# Mutating a minibinder against a bacterial cofactor biosynthesis domain

A tryptophan on a loop is the landmark of this site, on a bacterial dinitrogenase iron-molybdenum cofactor biosynthesis domain-containing protein. The binder is a helical chain of 65 residues. All structures and binding changes here are computed predictions, not measurements.

Target: MRIAIPIWEEKVSPVFDTAARLLIVEIENRKEASRYVTYLDEQDMPRKCSRIREMEVDFLICGAISRPFSSMLMASGINIIPWISGPTEDVLEAYLQGTLSHPNFLMPGCKKNRLRQKDEPLVFKKSYKQRRKRHGHG

Starting binder: SAEEILEELKLLFAALKKIDDIEVLEEIVYHAEGLVREAGGNDPEAKRMLEKMRRLYRRKKRRQQ

Each mutant is built from the current lead, initially the starting binder, and compared with it. Mutations are always in the binder.

## 1. Positions 27 and 28

Do glutamate 27 to proline and isoleucine 28 to threonine improve predicted binding?

Result: No, a large regression, with no reliable placement on the target. In the lead, Glu27 of helix 2 hydrogen-bonds to the target's Gly109 and Cys110 backbone, while Ile28 covers target Val15. Proline may distort the helix and threonine offers less nonpolar surface; either could be responsible.

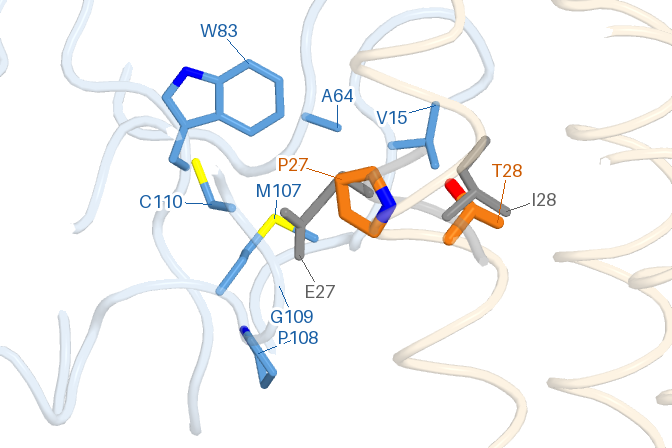
Glutamate 27 to proline and isoleucine 28 to threonine near target Val15, Trp83 and Gly109, with old side chains gray, new ones orange and target residues blue. Only one of the repeated predictions is pictured each time, with dashes for its possible hydrogen bonds; the text follows the consensus of the predictions, so the two can differ.

## 2. Position 8

Is binding predicted to be better with glutamate 8 to arginine?

Result: No, far worse, and the pose becomes uncertain. The lead's Glu8, in helix 1, lies against target Trp8 and forms a salt bridge with target Lys11. Reversing the charge probably turns attraction into repulsion.

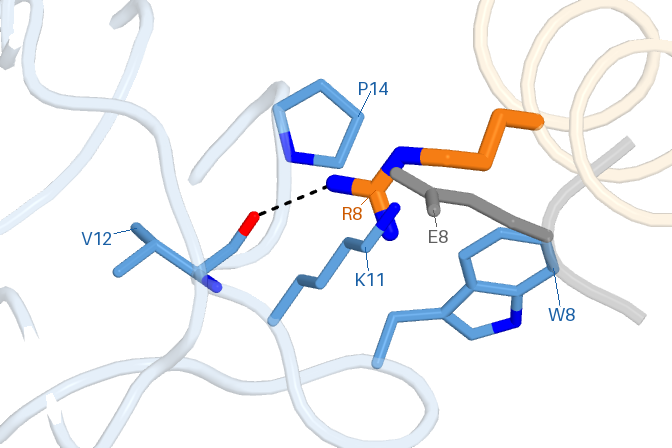
Glutamate 8 to arginine near target Trp8 and Lys11.

## 3. Positions 7 and 8

Could glutamate 7 to glutamine and glutamate 8 to aspartate tighten the modelled hold?

Result: No, it is much looser, without a dependable pose. Both glutamates rest on target Trp8 in the lead. Aspartate keeps the charge but may be too short for target Lys11, although the glutamine could also contribute.

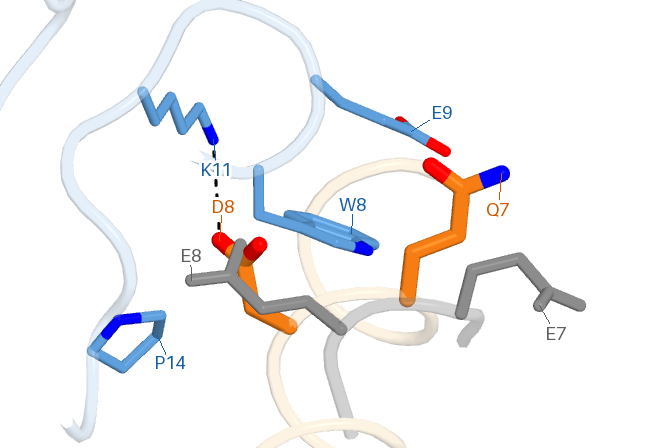
Glutamate 7 to glutamine and glutamate 8 to aspartate near target Trp8, Glu9 and Lys11.

## 4. Positions 11 and 18

Would leucine 11 to serine with lysine 18 to aspartate weaken predicted binding?

Result: Yes, greatly, and no convincing complex forms. In the lead's helix 1, Leu11 meets target Trp8 and Pro14, and Lys18 meets target Thr18. Serine offers those rings little nonpolar surface, while aspartate might repel target Asp17.

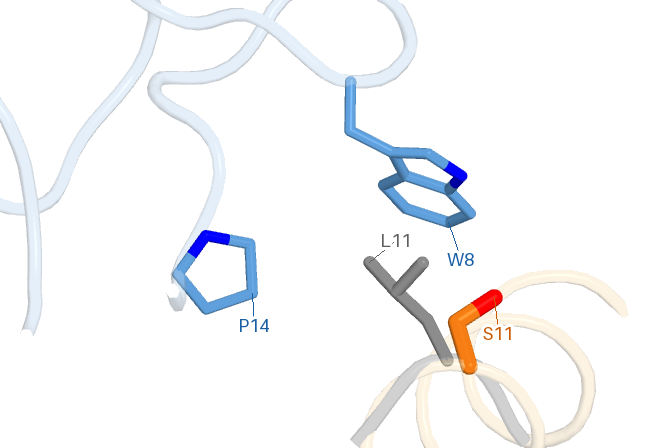
Leucine 11 to serine, laid onto the earlier pose, near target Trp8 and Pro14.

## 5. Position 27

Does glutamate 27 to leucine improve the modelled fit?

Result: No, predicted binding worsens. Leucine still touches target Trp83 but loses Met107, Gly109 and both backbone hydrogen bonds; binder Val24 also leaves target Ile65. A branched, nonpolar side chain may suit this loop edge poorly.

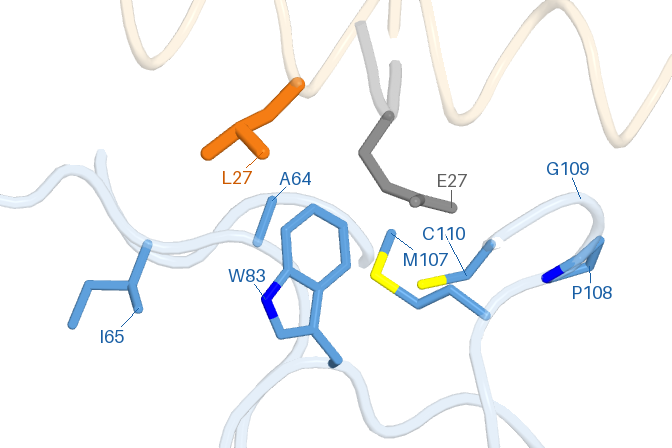
Glutamate 27 to leucine near target Trp83, Met107 and Gly109.

## 6. Positions 8 and 26

For predicted binding, are glutamate 8 to asparagine and glutamate 26 to aspartate an improvement or a regression?

Result: A large regression, with the pose unresolved. Glu26 has no lasting target contact in the lead, so the likelier cause is asparagine, which cannot form the salt bridge with target Lys11.

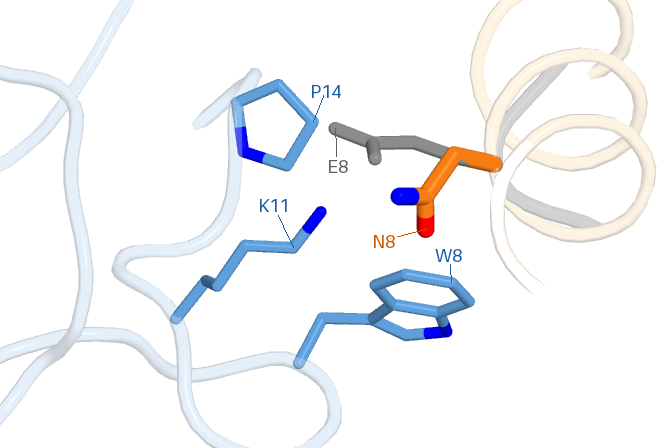
Glutamate 8 to asparagine, laid onto the earlier pose, near target Trp8 and Lys11.

## 7. Positions 4 and 11

Is computed binding better with glutamate 4 to asparagine and leucine 11 to glycine?

Result: No, far worse, and the binder finds no trustworthy placement. Glu4 only grazes target Trp8 in the lead. Glycine removes the side chain covering target Trp8 and Pro14 and may loosen helix 1, making it the stronger suspect.

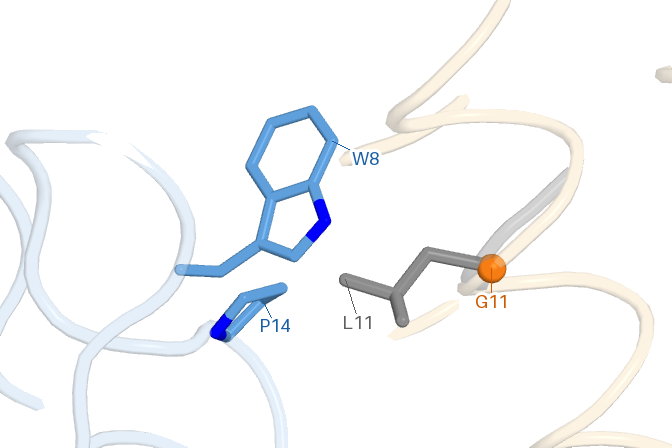
Leucine 11 to glycine, laid onto the earlier pose, near target Trp8 and Pro14.

## 8. Positions 27 and 30

Could glutamate 27 to methionine and tyrosine 30 to phenylalanine give a tighter hold?

Result: No, the predicted hold stays similar, so the lead stands. Methionine loses the backbone hydrogen bonds but touches target Trp83, Met107 and Cys110; its flexible chain may compensate through packing. Phenylalanine keeps tyrosine's contact with target Gly109.

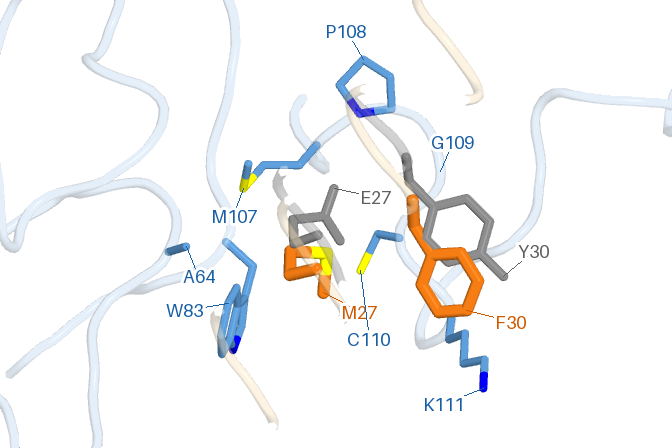
Glutamate 27 to methionine and tyrosine 30 to phenylalanine near target Trp83, Met107 and Gly109.

## 9. Position 24

Would valine 24 to leucine be expected to bind less well?

Result: No, better, and this mutant becomes the current lead. Leucine in helix 2 keeps target Ala64, Ile65 and Ser66 and adds Asp17, apparently filling the space more fully. Binder Glu27 and His31 gain hydrogen bonds to the backbone of target Lys111 and Pro108, respectively, while binder loop residues Ile19 and Asp21 lose contacts.

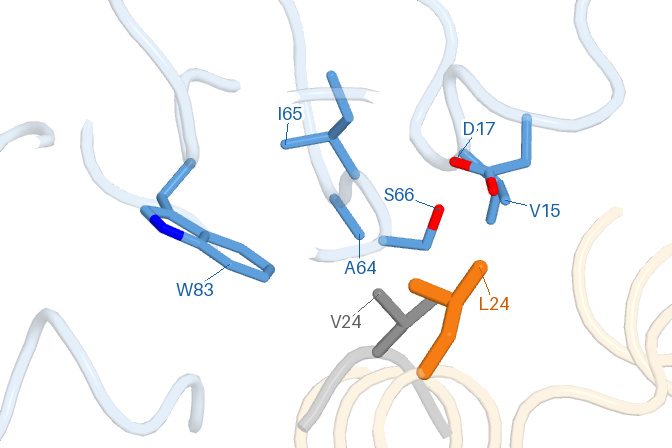
Valine 24 to leucine near target Asp17, Ala64, Ile65 and Ser66.

## 10. Positions 12 and 34

Do leucine 12 to isoleucine and glycine 34 to serine improve complementarity?

Result: No, predicted binding worsens greatly. Isoleucine keeps the contact with target Pro14, serine presses on target Pro108 where glycine only brushed it, and the binder shifts. Crowding at either proline could explain this.

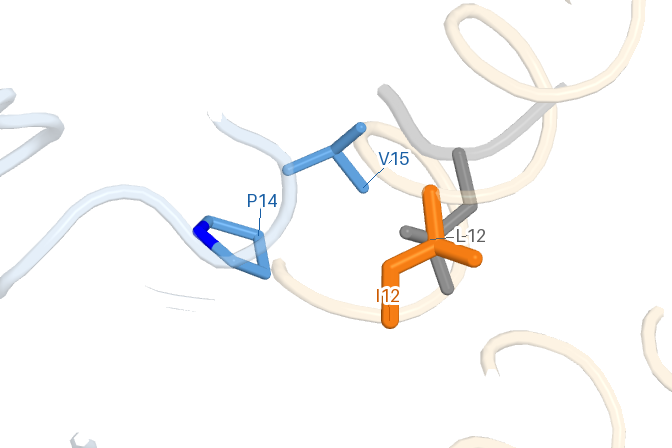
Leucine 12 to isoleucine near target Pro14 and Val15.

## 11. Position 27

Is glutamate 27 to aspartate a predicted improvement or regression?

Result: Neither; it performs on par and is not kept. The shorter acid retains target Trp83 but loses the hydrogen bond to the Lys111 backbone, suggesting that bond is dispensable.

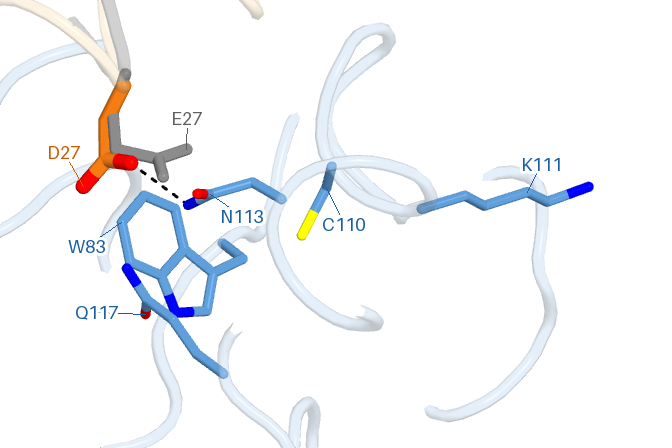
Glutamate 27 to aspartate near target Trp83 and Lys111.

## 12. Positions 4 and 12

Is modelled binding better with glutamate 4 to glutamine and leucine 12 to isoleucine?

Result: No, far worse. Position 4 loses only a faint touch on target Lys11, and isoleucine still meets target Pro14, so the contacts explain little. Both mutants carrying Ile12 fare badly, which implicates its branching near the backbone without isolating it.

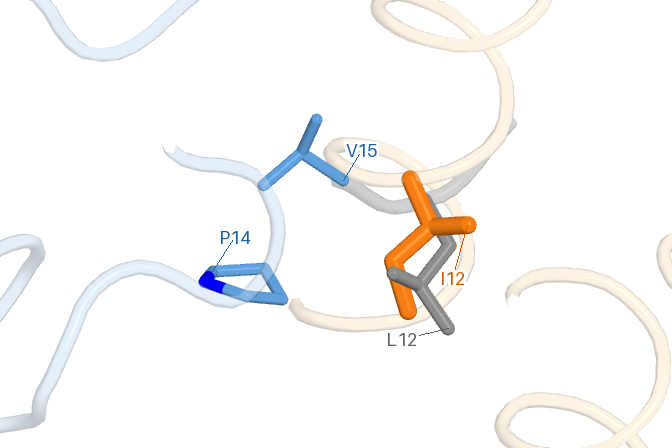
Leucine 12 to isoleucine beside target Pro14 and Val15.

## 13. Positions 23 and 27

Could glutamate 23 to leucine and glutamate 27 to arginine tighten the predicted hold?

Result: No, it is much looser. Leucine gives up helix 2's salt bridge to target Arg67. Arginine keeps target Trp83 but loses the Lys111 backbone bond and brings positive charge near a lysine-rich loop. Both changes plausibly hurt.

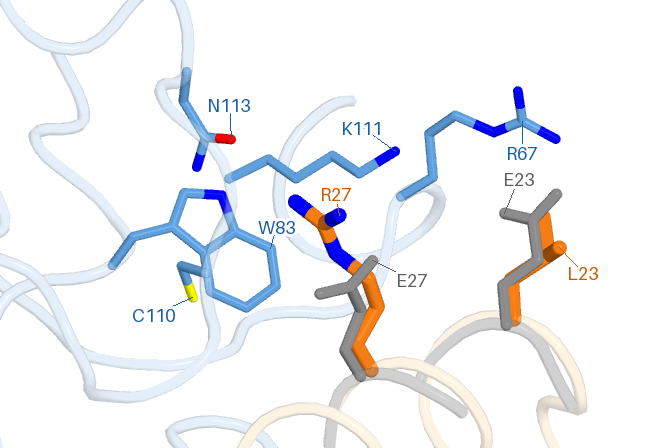
Glutamate 23 to leucine and glutamate 27 to arginine near target Arg67, Trp83 and Lys111.

## 14. Positions 38 and 63

Would glutamate 38 to methionine with arginine 63 to glutamate bind less well?

Result: No, it is predicted to bind better, and both mutations are kept. Methionine in helix 2 takes over glutamate's contact with target Pro108 and probably suits that nonpolar ring better. Position 63, in helix 3, has no stable target contact, but its charge reversal may contribute.

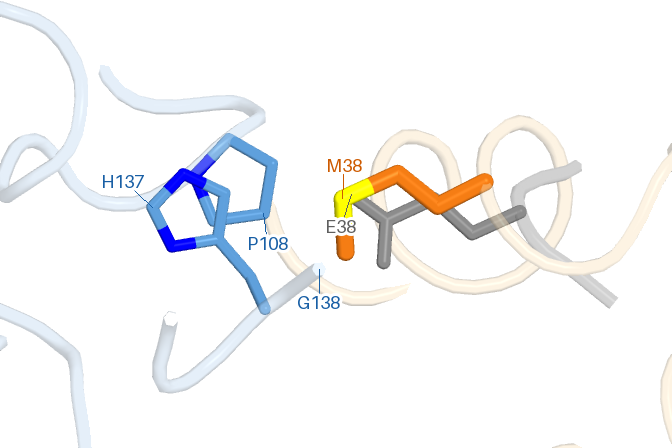
Glutamate 38 to methionine near target Pro108.

## 15. Position 30

Does tyrosine 30 to aspartate improve complementarity?

Result: Yes, predicted binding improves, giving a new lead. Tyrosine lies against target Arg114, whereas aspartate meets Lys111. Binder Glu27 trades its Arg114 salt bridge and Lys111 backbone bond for a salt bridge to target Lys112. Added negative charge likely suits this basic loop.

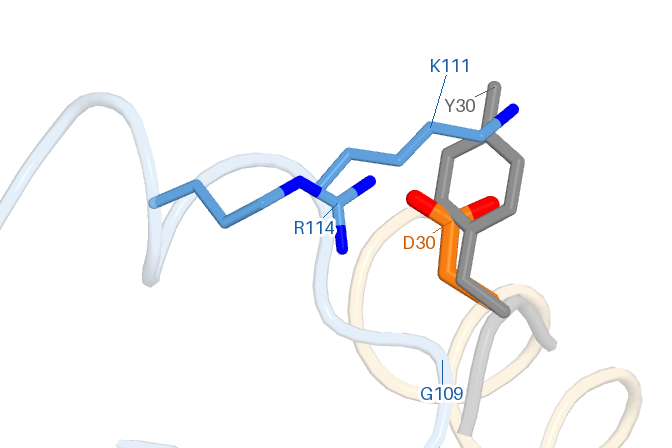
Tyrosine 30 to aspartate near target Lys111 and Arg114.

## 16. Positions 7 and 19

Are glutamate 7 to lysine and isoleucine 19 to valine a predicted improvement or regression?

Result: An improvement, and both are kept. Lysine retains target Trp8 and adds a salt bridge to target Glu9, the likeliest benefit, though it is not tested alone. The smaller valine only skims target Thr18, which isoleucine rests against. Binder Leu24 gains target Val15, and binder Glu27 hydrogen-bonds to target Trp83.

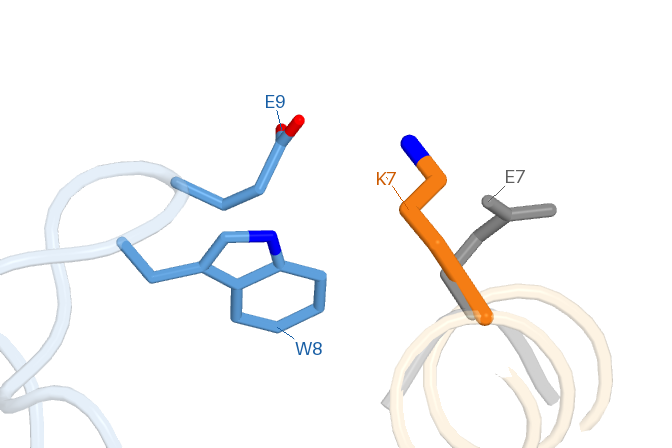
Glutamate 7 to lysine near target Trp8 and Glu9.

## What this target wants

The best design is mutant 16, carrying Lys7, Val19, Leu24, Asp30, Met38 and Glu63. Its interface is modelled with confidence, and it is predicted to bind far better than the start.

Final binder: SAEEILKELKLLFAALKKVDDIELLEEIVDHAEGLVRMAGGNDPEAKRMLEKMRRLYRRKKREQQ

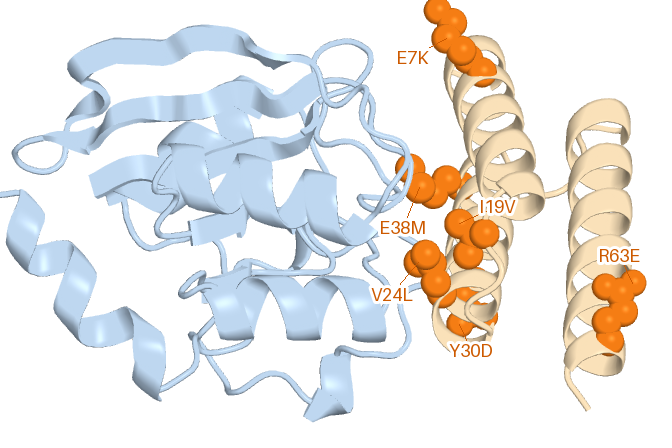
The final complex, with the target pale blue, the binder pale orange and mutated side chains as orange spheres.

The predictions favor a nonpolar center: binder leucines 11 and 12 against the target's Trp8 and Pro14 patch, Ile28 on target Val15, and Leu24 across target Ala64 to Ser66. Binder His31, Leu35 and Met38 cover target Pro108.

Around this center, they favor matched charges: binder Lys7 for target Glu9, Glu8 for Lys11, Glu23 for Arg67, and Glu27 and Asp30 for Lys112 and Lys111. Position 27 also tolerates aspartate, or methionine alongside Phe30.

They disfavor arginine at binder position 8 and leucine at 27. On evidence from paired mutations only, they also argue against shortening Glu8 or Leu11, isoleucine at 12, removing the acid at 23, and proline or arginine at 27.